# Nanobody replacements against an Oceanobacillus YdhG-like protein

The target is the YdhG-like domain-containing protein from Oceanobacillus.

Target sequence: MASKLTFETIDEYISQFPNDIQEKLNTLRAIIKDAAPAAQEKISYQMPTFALKGNLIHFAAYKHHIGLYPGASGVAAFEKELAGYKTSKGTVQIPIEEQLPSELIGKIVKFKVDENMNKAEARRKR

Starting nanobody, numbered sequentially along the chain: QVQLQESGGGLVQAGGSLRLSCAASGNTDSLFLMGWYRQAPGKEREFVAAIGYNGKATYADSVKGRFTISRDNAKNTVYLQMNSLKPEDTAVYYCASAGGNYWGQGTQVTVSS

Modelled complex:
């Protein structure tokens, strides 16, 4: 086997964690997939990524939180709803022991889908 | 900003054993998949072993059964126990993080016949 220090799939990324963290990551993955059923899974920046006409969102596990990366537009659009979480310009930290905010994550993903679709429509018009 | 520091290399006779360590410091919050590569003179760097945060290990065929990778997550340290060493194992051994974003400076292992 040609082993490597890289992830090619979201399954590979998740498999490295203890079972409780794997379950949490798979729950997050399912939330995103439900919100963007046409999106493709891939790895970008060594992180799980969903894409549909461009990157929608990345996520990763850290020692004490789940990192969600909807980008600057996603964080800005949901500033009020995200007030209870530690955020930066393009990132949201969800404490590892807390339940995932499924409805909020779904809304953020749908916003990113709309954003990408609008950008793709603009590029097609001449 | 992560620093990886290897130690434990040296000169050993064929059939002997060495234990390498890789201590991670700095912002280690995202250091999960870690591993070892090695590079012999005149050859390309090659994969040796990897270990996930949960302790799941993967090995190159050339070292299976002789080398054991392990980790202590509380110490942010990864180990490579190298048994039944052969002259062909002579190389600089590098600790690395997933994606090759961080590398140590390497530790020399020399196996004499």
């Amino acid at each position: 086997m040609a082993s490597k220090l890289t992830f090619e799939t979201i399954d590979e990324y998740i498999s490295q964690f203890p079972n409780d963290i794997q379950e949490k990551l798979n729950t997050l993955r399912a939330i995103i997939k439900d919100a963007a059923p046409a999106a493709q899974e891939k790895i970008s920046y060594q992180m799980p990524t969903f894409a549909l006409k461009g990157n929608l969102i990345h996520f990763a596990a850290y020692k004490h939180h789940i990192g969600l990366y909807p980008g600057a537009s996603g964080v800005a659009a949901f500033e009020k709803e995200l007030a209870g979480y530690k955020t930066s310009k393009g990132t949201v930290q969800i404490p590892i022991e807390e339940q995932l905010p499924s409805e909020l994550i779904g809304k953020i993903v749908k916003f990113k889908v709309d954003e990408n679709m609008n950008k793709a429509e603009a590029r097609r018009k001449r | 900003q992560v620093q990886l520091q290897e130690s434990g290399g040296g000169l050993v006779q064929a059939g002997g054993s060495l234990r390498l360590s890789c201590a991670a410091s700095g912002n280690t919050d995202s250091l999960f998949l870690m591993g070892w590569y090695r590079q012999a003179p005149g050859k390309e760097r090659e994969f040796v072993a990897a270990i996930g945060y949960n302790g799941k290990a993967t090995y190159a065929d050339s070292v299976k059964g002789r080398f054991t990778i392990s980790r202590d997550n509380a110490k942010n340290t990864v180990y490579l126990q190298m048994n039944s060493l052969k002259p062909e194992d002579t190389a600089v051994y590098y600790c690395a993080s997933a994606g090759g974003n961080y590398w140590g400076q390497g530790t020399q292992v020399t196996v004499s016949s």

Nothing here is measured in the lab: all structures and outcomes are computational predictions.

## Step 1: L33R and N54Q

With L33R and N54Q, the design ranks lower than the start, which remains the current lead. The binder's Leu33 in CDR1 rests against target Leu5 and Phe7, while its Asn54 in CDR2 hydrogen-bonds to the target backbone from Ser15 to Phe17. The variant has no reliable pose, so any cause is inferred: arginine brings charge to a hydrophobic patch, and glutamine may overshoot the backbone.

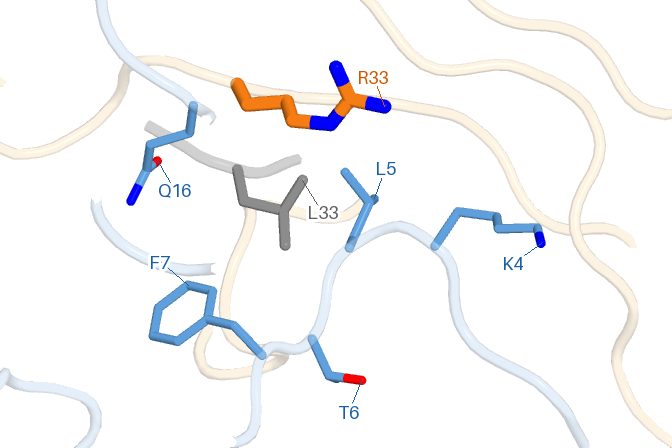
L33R near target Leu5, Phe7 and Gln16, with the old side chain gray, the new one orange and target residues blue. Each close-up shows one of several predicted models, with close polar atoms joined by dashes; a bond that most other predictions lack is treated as absent in the text.

## Step 2: M34V, Y53E, T58L and S97K

The combination of M34V, Y53E, T58L and S97K ranks lower. Binder Met34, Thr58 and Ser97 only graze target Leu5 or Ser3, whereas Tyr53 in CDR2 shares a main-chain hydrogen bond with target Gln16. Glutamate could in principle keep that bond, but the variant cannot be placed with confidence, and no single replacement can be blamed.

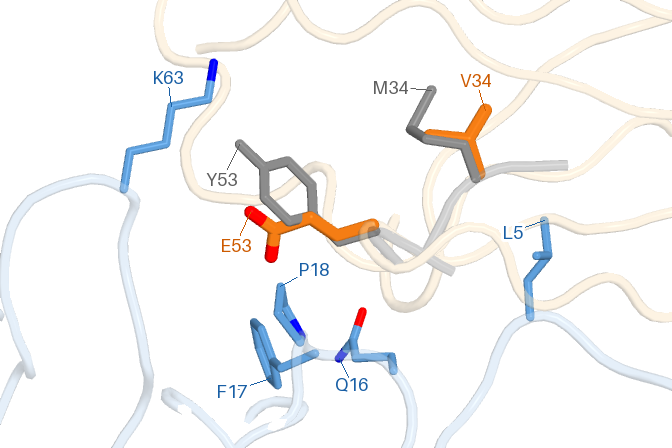
Y53E and M34V overlaid on the earlier pose, with target Leu5, Gln16 and Pro18.

## Step 3: G35S and A98G

Pairing G35S with A98G lowers the ranking. Gly35 in CDR1 and Ala98 in CDR3 both brush target Leu5, and the alanine also reaches target Phe7. No dependable complex emerges for the variant. Adding a hydroxyl and removing a methyl may both suit this nonpolar patch poorly.

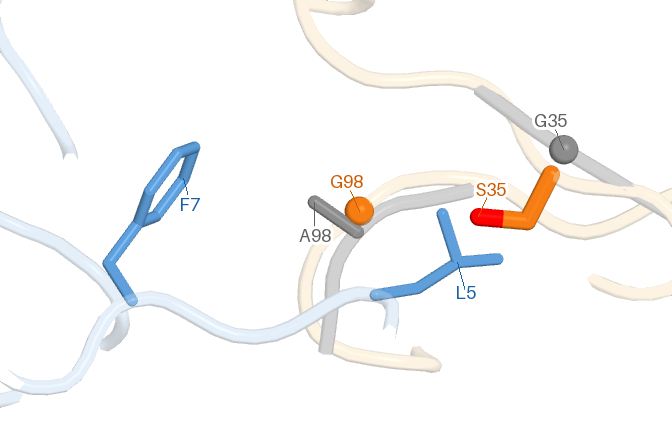
A98G and G35S on the earlier pose, beside target Leu5 and Phe7.

## Step 4: D29V

On its own, D29V ranks lower. Asp29 in CDR1 lies against target Tyr62, and with valine the binding mode becomes uncertain. An aromatic neighbor does not automatically call for a hydrophobic residue. Valine's branching close to the backbone may disturb the loop, or the site may prefer a polar group.

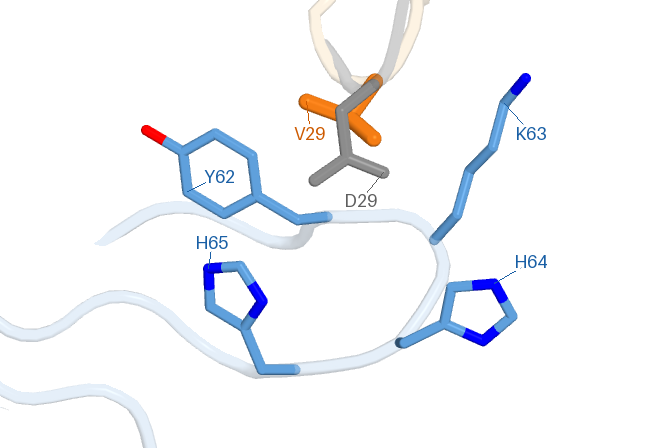
D29V superimposed on the earlier pose, near target Tyr62, Lys63 and His64.

## Step 5: D29N, G35S, Y53H and T58L

This variant, carrying D29N, G35S, Y53H and T58L, ranks below the current lead. It alters binder Asp29 and Tyr53, which meet target Tyr62 and Gln16 respectively, plus two marginal positions, and yields no trustworthy pose. G35S and T58L have each appeared in a losing combination before, but never alone, so their own effects remain unknown.

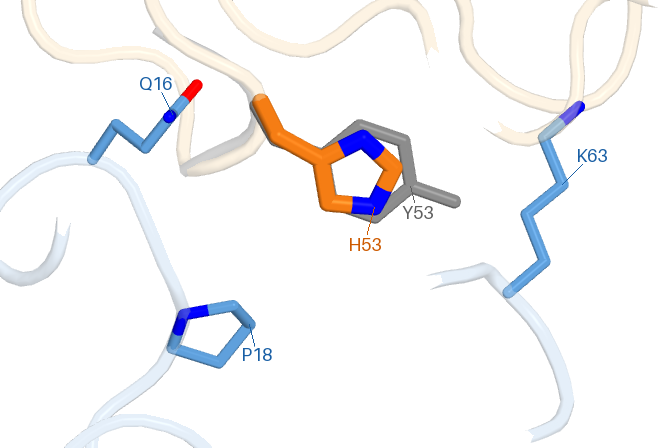
Y53H on the earlier pose, with target Gln16, Pro18 and Lys63.

## Step 6: G52E and G100Y

With G52E and G100Y, the design ranks lower. Gly52 in CDR2 just reaches target Gln16, and Gly100 in CDR3 has no consistent partner. The new side chains cannot be located reliably. Either could crowd its surroundings or restrict a loop that relies on glycine's flexibility.

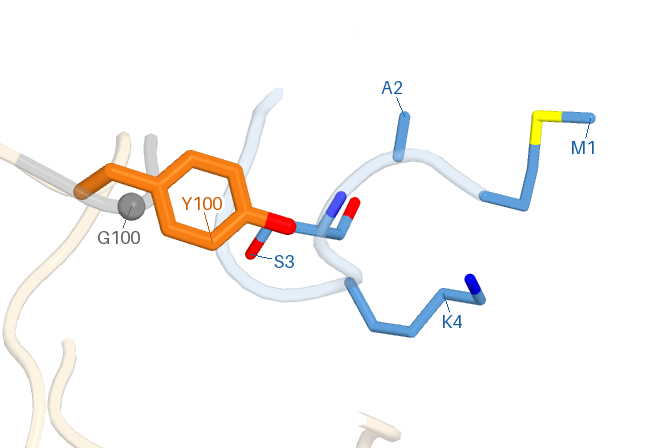
G100Y with target Met1, Ala2, Ser3 and Lys4.

## Step 7: S30R, T58N, A98K and G99F

Together, S30R, T58N, A98K and G99F rank lower. In the current lead, Ser30 in CDR1 touches target Tyr62, Gly99 in CDR3 forms a main-chain hydrogen bond with target Leu5, and binder Thr58 and Ala98 make only glancing contact. The variant's placement is uncertain. A lysine beside target Leu5 and Phe7 is a plausible liability, but its effect is not isolated.

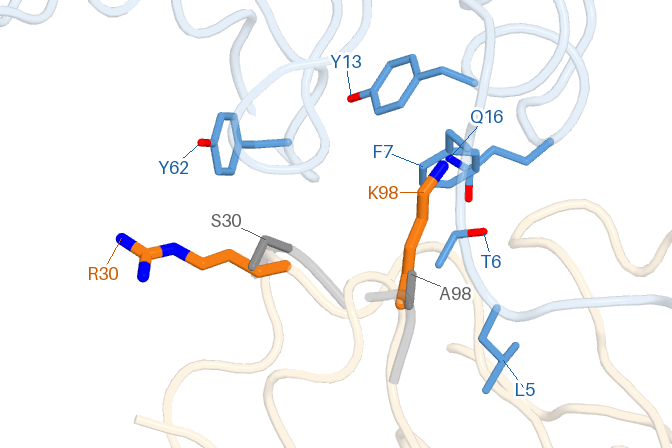
S30R and A98K overlaid on the earlier pose, with target Leu5, Phe7 and Tyr62.

## Step 8: D29M, F32K, Y53E and N54Y

Introducing D29M, F32K, Y53E and N54Y gives a lower-ranking design with no convincing pose. Phe32 in CDR1 loses the ring that sits against target Phe17, Ala61 and Tyr62, and binder Asn54 loses the amide that bonds to the target backbone. Either loss could matter, as could the replacements beside target Tyr62 and Gln16.

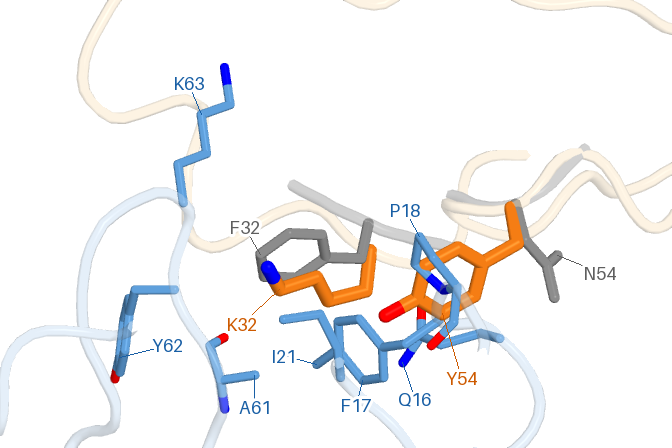
N54Y and F32K on the earlier pose, near target Gln16, Phe17, Pro18 and Tyr62.

## Step 9: G52H and Y59W

G52H with Y59W ranks lower. Both sit in CDR2, where Tyr59 makes no lasting target contact, and the variant's position is unresolved. Histidine, like glutamate, may be too large for the space beside target Gln16, although the tryptophan could be responsible instead.

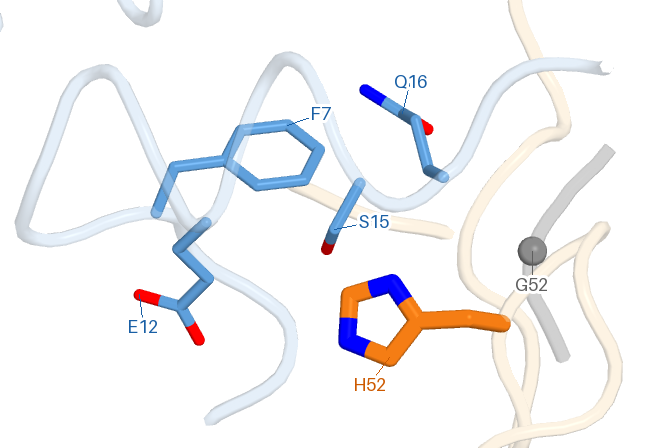
G52H among target Phe7, Glu12, Ser15 and Gln16.

## Step 10: G52S

G52S ranks higher and becomes the current lead. Where glycine only skims target Gln16, serine sits against it. Binder Phe32 and Leu33 gain packing against that glutamine too, and Phe32 also reaches target Pro18. In exchange, binder Asp29 leaves target Tyr62, and binder Asn54 gives up its hydrogen bond to the backbone of target Ser15 and its main-chain bond with Gln16. A small side chain seems to fill the gap, with the added packing outweighing those losses.

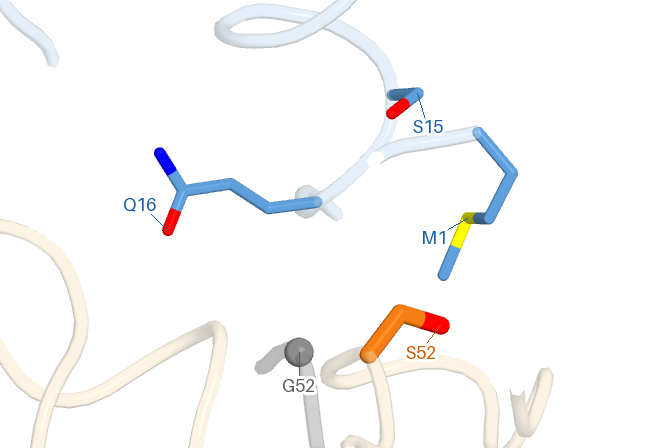
G52S beside target Met1, Ser15 and Gln16.

## Step 11: G99Y

The single replacement G99Y ranks lower. The CDR3 tyrosine lies against target Tyr13 and hydrogen-bonds to it and to the backbone of target Gln46, while binder Ala98 gains contact with target Leu5. These gains do not explain the result. The glycine's main-chain bond to Leu5 is gone, and fitting a large polar ring may cost more than its new contacts return.

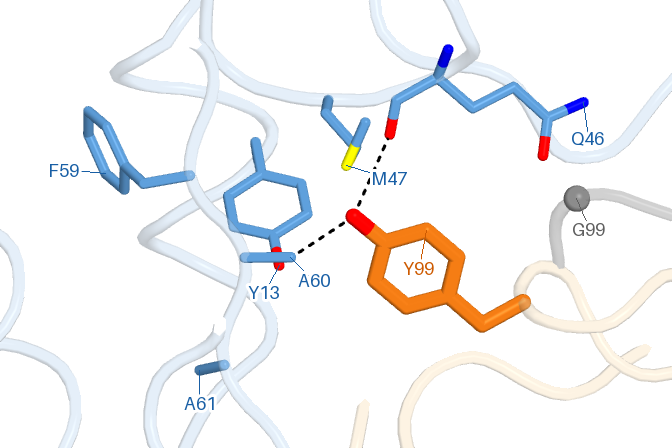
G99Y with the old binder overlaid on the new pose, near target Tyr13, Gln46 and Met47.

## Step 12: F32M and K56R

F32M plus K56R ranks far lower, and the pose becomes unreliable. In the current lead, binder Phe32 nestles among target Gln16, Phe17, Pro18, Ile21, Tyr62 and Lys63, whereas Lys56 in CDR2 has no regular partner. That makes F32M the likelier cause, though it is not tested alone. A flexible methionine may be a poor substitute for a flat ring in this pocket.

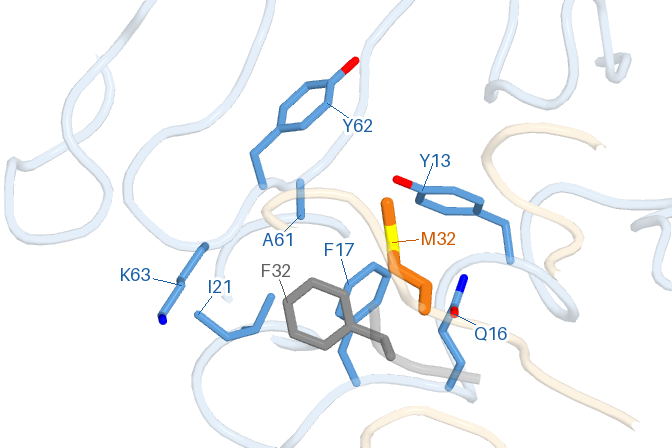
F32M surrounded by target Gln16, Phe17, Ile21, Tyr62 and Lys63.

## Step 13: S30F, S52N, T58M and A98Q

The set S30F, S52N, T58M and A98Q ranks lower. Binder Phe30 loses the serine's contact with target Tyr62. Binder Asn52 stays against target Gln16 and adds a hydrogen bond to the Ser15 backbone, binder Met58 reaches target Lys4, and binder Gln98 remains on target Phe7. Losing Tyr62 or setting a polar amide against Phe7 may offset the gains, but the contacts do not settle it.

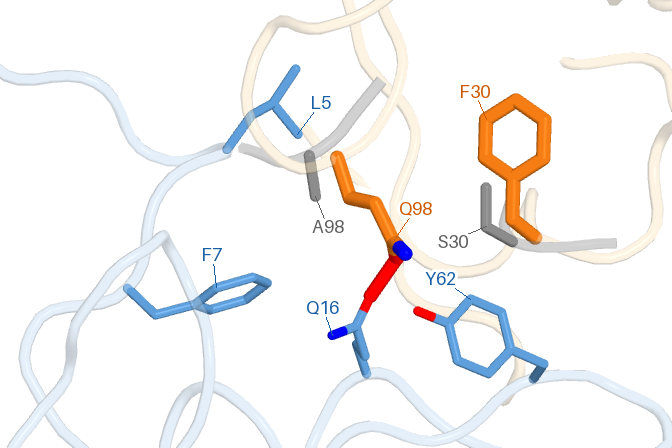
A98Q and S30F with target Leu5, Phe7, Gln16 and Tyr62.

## Step 14: T28N and S30R

With T28N and S30R, the design ranks higher, and both CDR1 replacements join G52S in the current lead. Binder Asn28 drops the threonine's backbone hydrogen bond to target Lys63, while binder Arg30 keeps the contact with target Tyr62. Arginine's long chain and cationic tip can suit an aromatic ring, which may explain the gain, though the two replacements are not separated. Evidently S30R's presence in the losing set of step 7 does not rule it out.

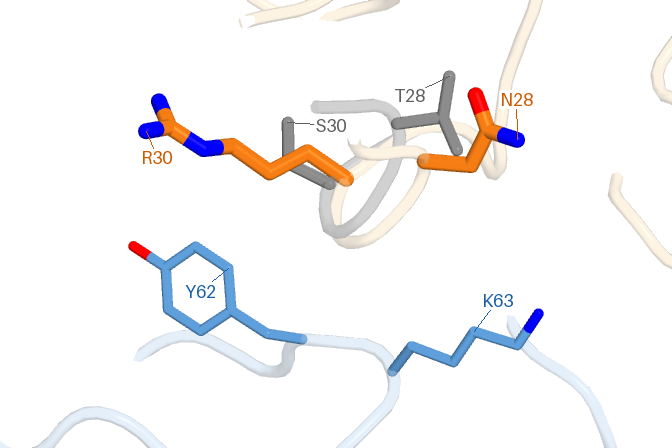
S30R and T28N next to target Tyr62 and Lys63.

## Step 15: N28T and L33M

Combining N28T with L33M lowers the ranking. Binder Thr28 recovers its backbone bond to target Lys63. Binder Met33 keeps the leucine's contacts with target Leu5 and Gln16 but loses Phe7, and binder Ala50 picks up Leu5. Either the lost Phe7 contact or the reversal at position 28 could be responsible.

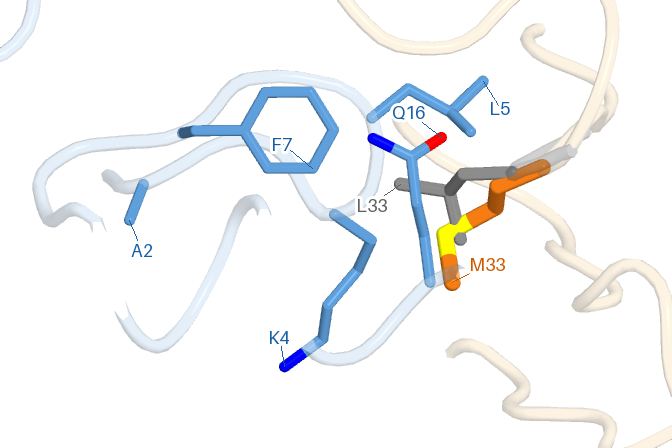
L33M near target Leu5, Phe7 and Gln16.

## Step 16: A50Y and N54V

The CDR2 pair A50Y and N54V ranks far lower, leaving no credible pose. Binder Ala50 just grazes target Leu5, and there may be no room for a tyrosine. Binder Asn54 now hydrogen-bonds to target Asn19 and the Phe17 backbone, which a valine side chain cannot do. Both replacements may contribute.

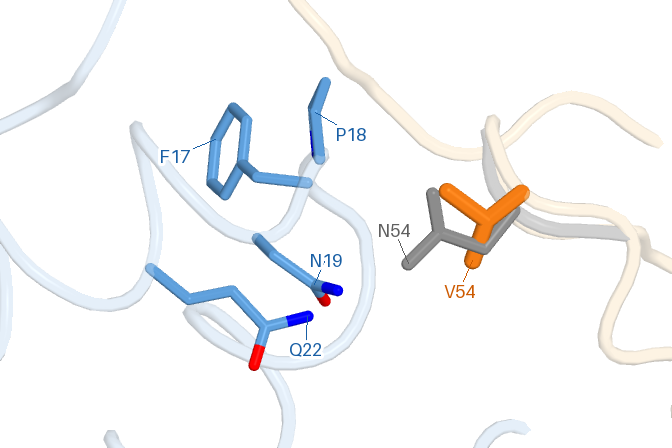
N54V on the earlier pose, with target Phe17, Pro18, Asn19 and Gln22.

## Step 17: L33M

By itself, L33M ranks lower. As in step 15, the methionine holds on to target Leu5 and Gln16 but misses Phe7, while binder Ala50 gains Leu5. This isolates a cost of methionine in this background, probably from poorer coverage of the Phe7 ring.

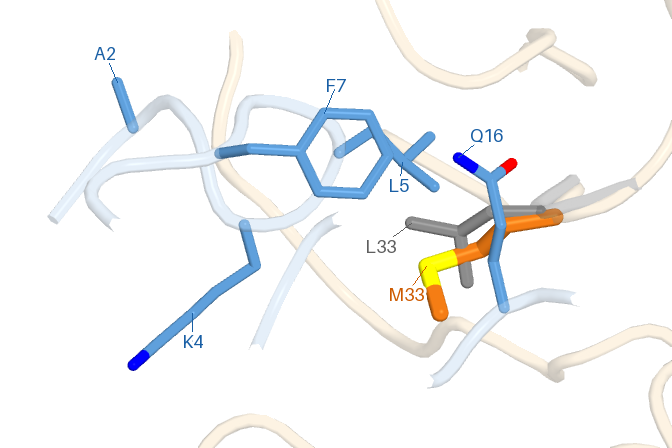
L33M with target Lys4, Leu5, Phe7 and Gln16.

## Step 18: N28T, L31Y, L33M and G99L

The variant with N28T, L31Y, L33M and G99L ranks higher and takes over as the current lead. Leu99 in CDR3 trades the glycine's main-chain bond to target Leu5 for packing against target Phe7, Gln16 and Phe17. Binder Met33 now retains Phe7 along with Leu5 and Gln16. Binder Thr28 only brushes target Lys63, and position 31 in CDR1 has no persistent target contact before or after.

Since N28T with L33M ranks lower in step 15, the difference lies in L31Y, G99L or both. The contacts point to Leu99 extending the hydrophobic cluster, although Tyr31 could help indirectly by shaping its loop.

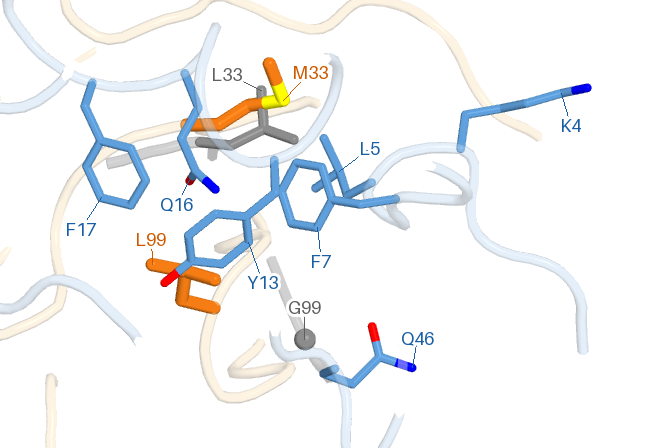
L33M and G99L among target Leu5, Phe7, Gln16 and Phe17.

## The final design and what the predictions favor

The best design overall comes from step 18. It carries S30R, L31Y, L33M, G52S and G99L, with position 28 back to threonine. It ranks far higher than the start, and its interface is predicted with confidence.

Final nanobody: QVQLQESGGGLVQAGGSLRLSCAASGNTDRYFMMGWYRQAPGKEREFVAAISYNGKATYADSVKGRFTISRDNAKNTVYLQMNSLKPEDTAVYYCASALGNYWGQGTQVTVSS

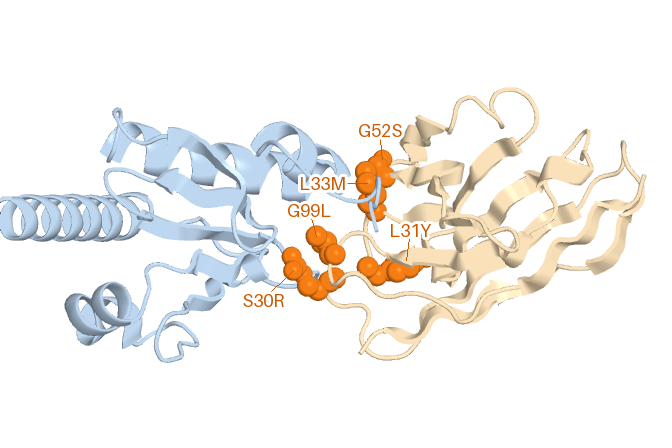
The whole final complex, with the target pale blue, the binder pale orange and the side chains that differ from the start as orange spheres.

The predictions favor a hydrophobic center. Binder Phe32 fills the pocket around target Phe17, Pro18, Ile21 and Tyr62, while nonpolar side chains at binder positions 33, 98 and 99 cover target Leu5, Phe7 and Gln16. Methionine at 33 comes out ahead only alongside Tyr31 and Leu99, so leucine is otherwise the safer choice. Framework Tyr37 and Phe47 hold the target stretch from Ser3 to Leu5.

Around that center, the favored binder residues are mostly polar: a small serine at 52 against target Gln16, Tyr53 bonding to that glutamine through its main chain, and Asn54 bonding to target Asn19 and the Phe17 backbone. Binder Asp29 and Arg30 both lie against target Tyr62.

The clearest things to avoid are valine at 29 and tyrosine at 99, each of which ranks lower alone. Less directly, the combinations argue against replacing Phe32 or Asn54, putting charge at 33 or 98, and adding bulky side chains at 50 or 52.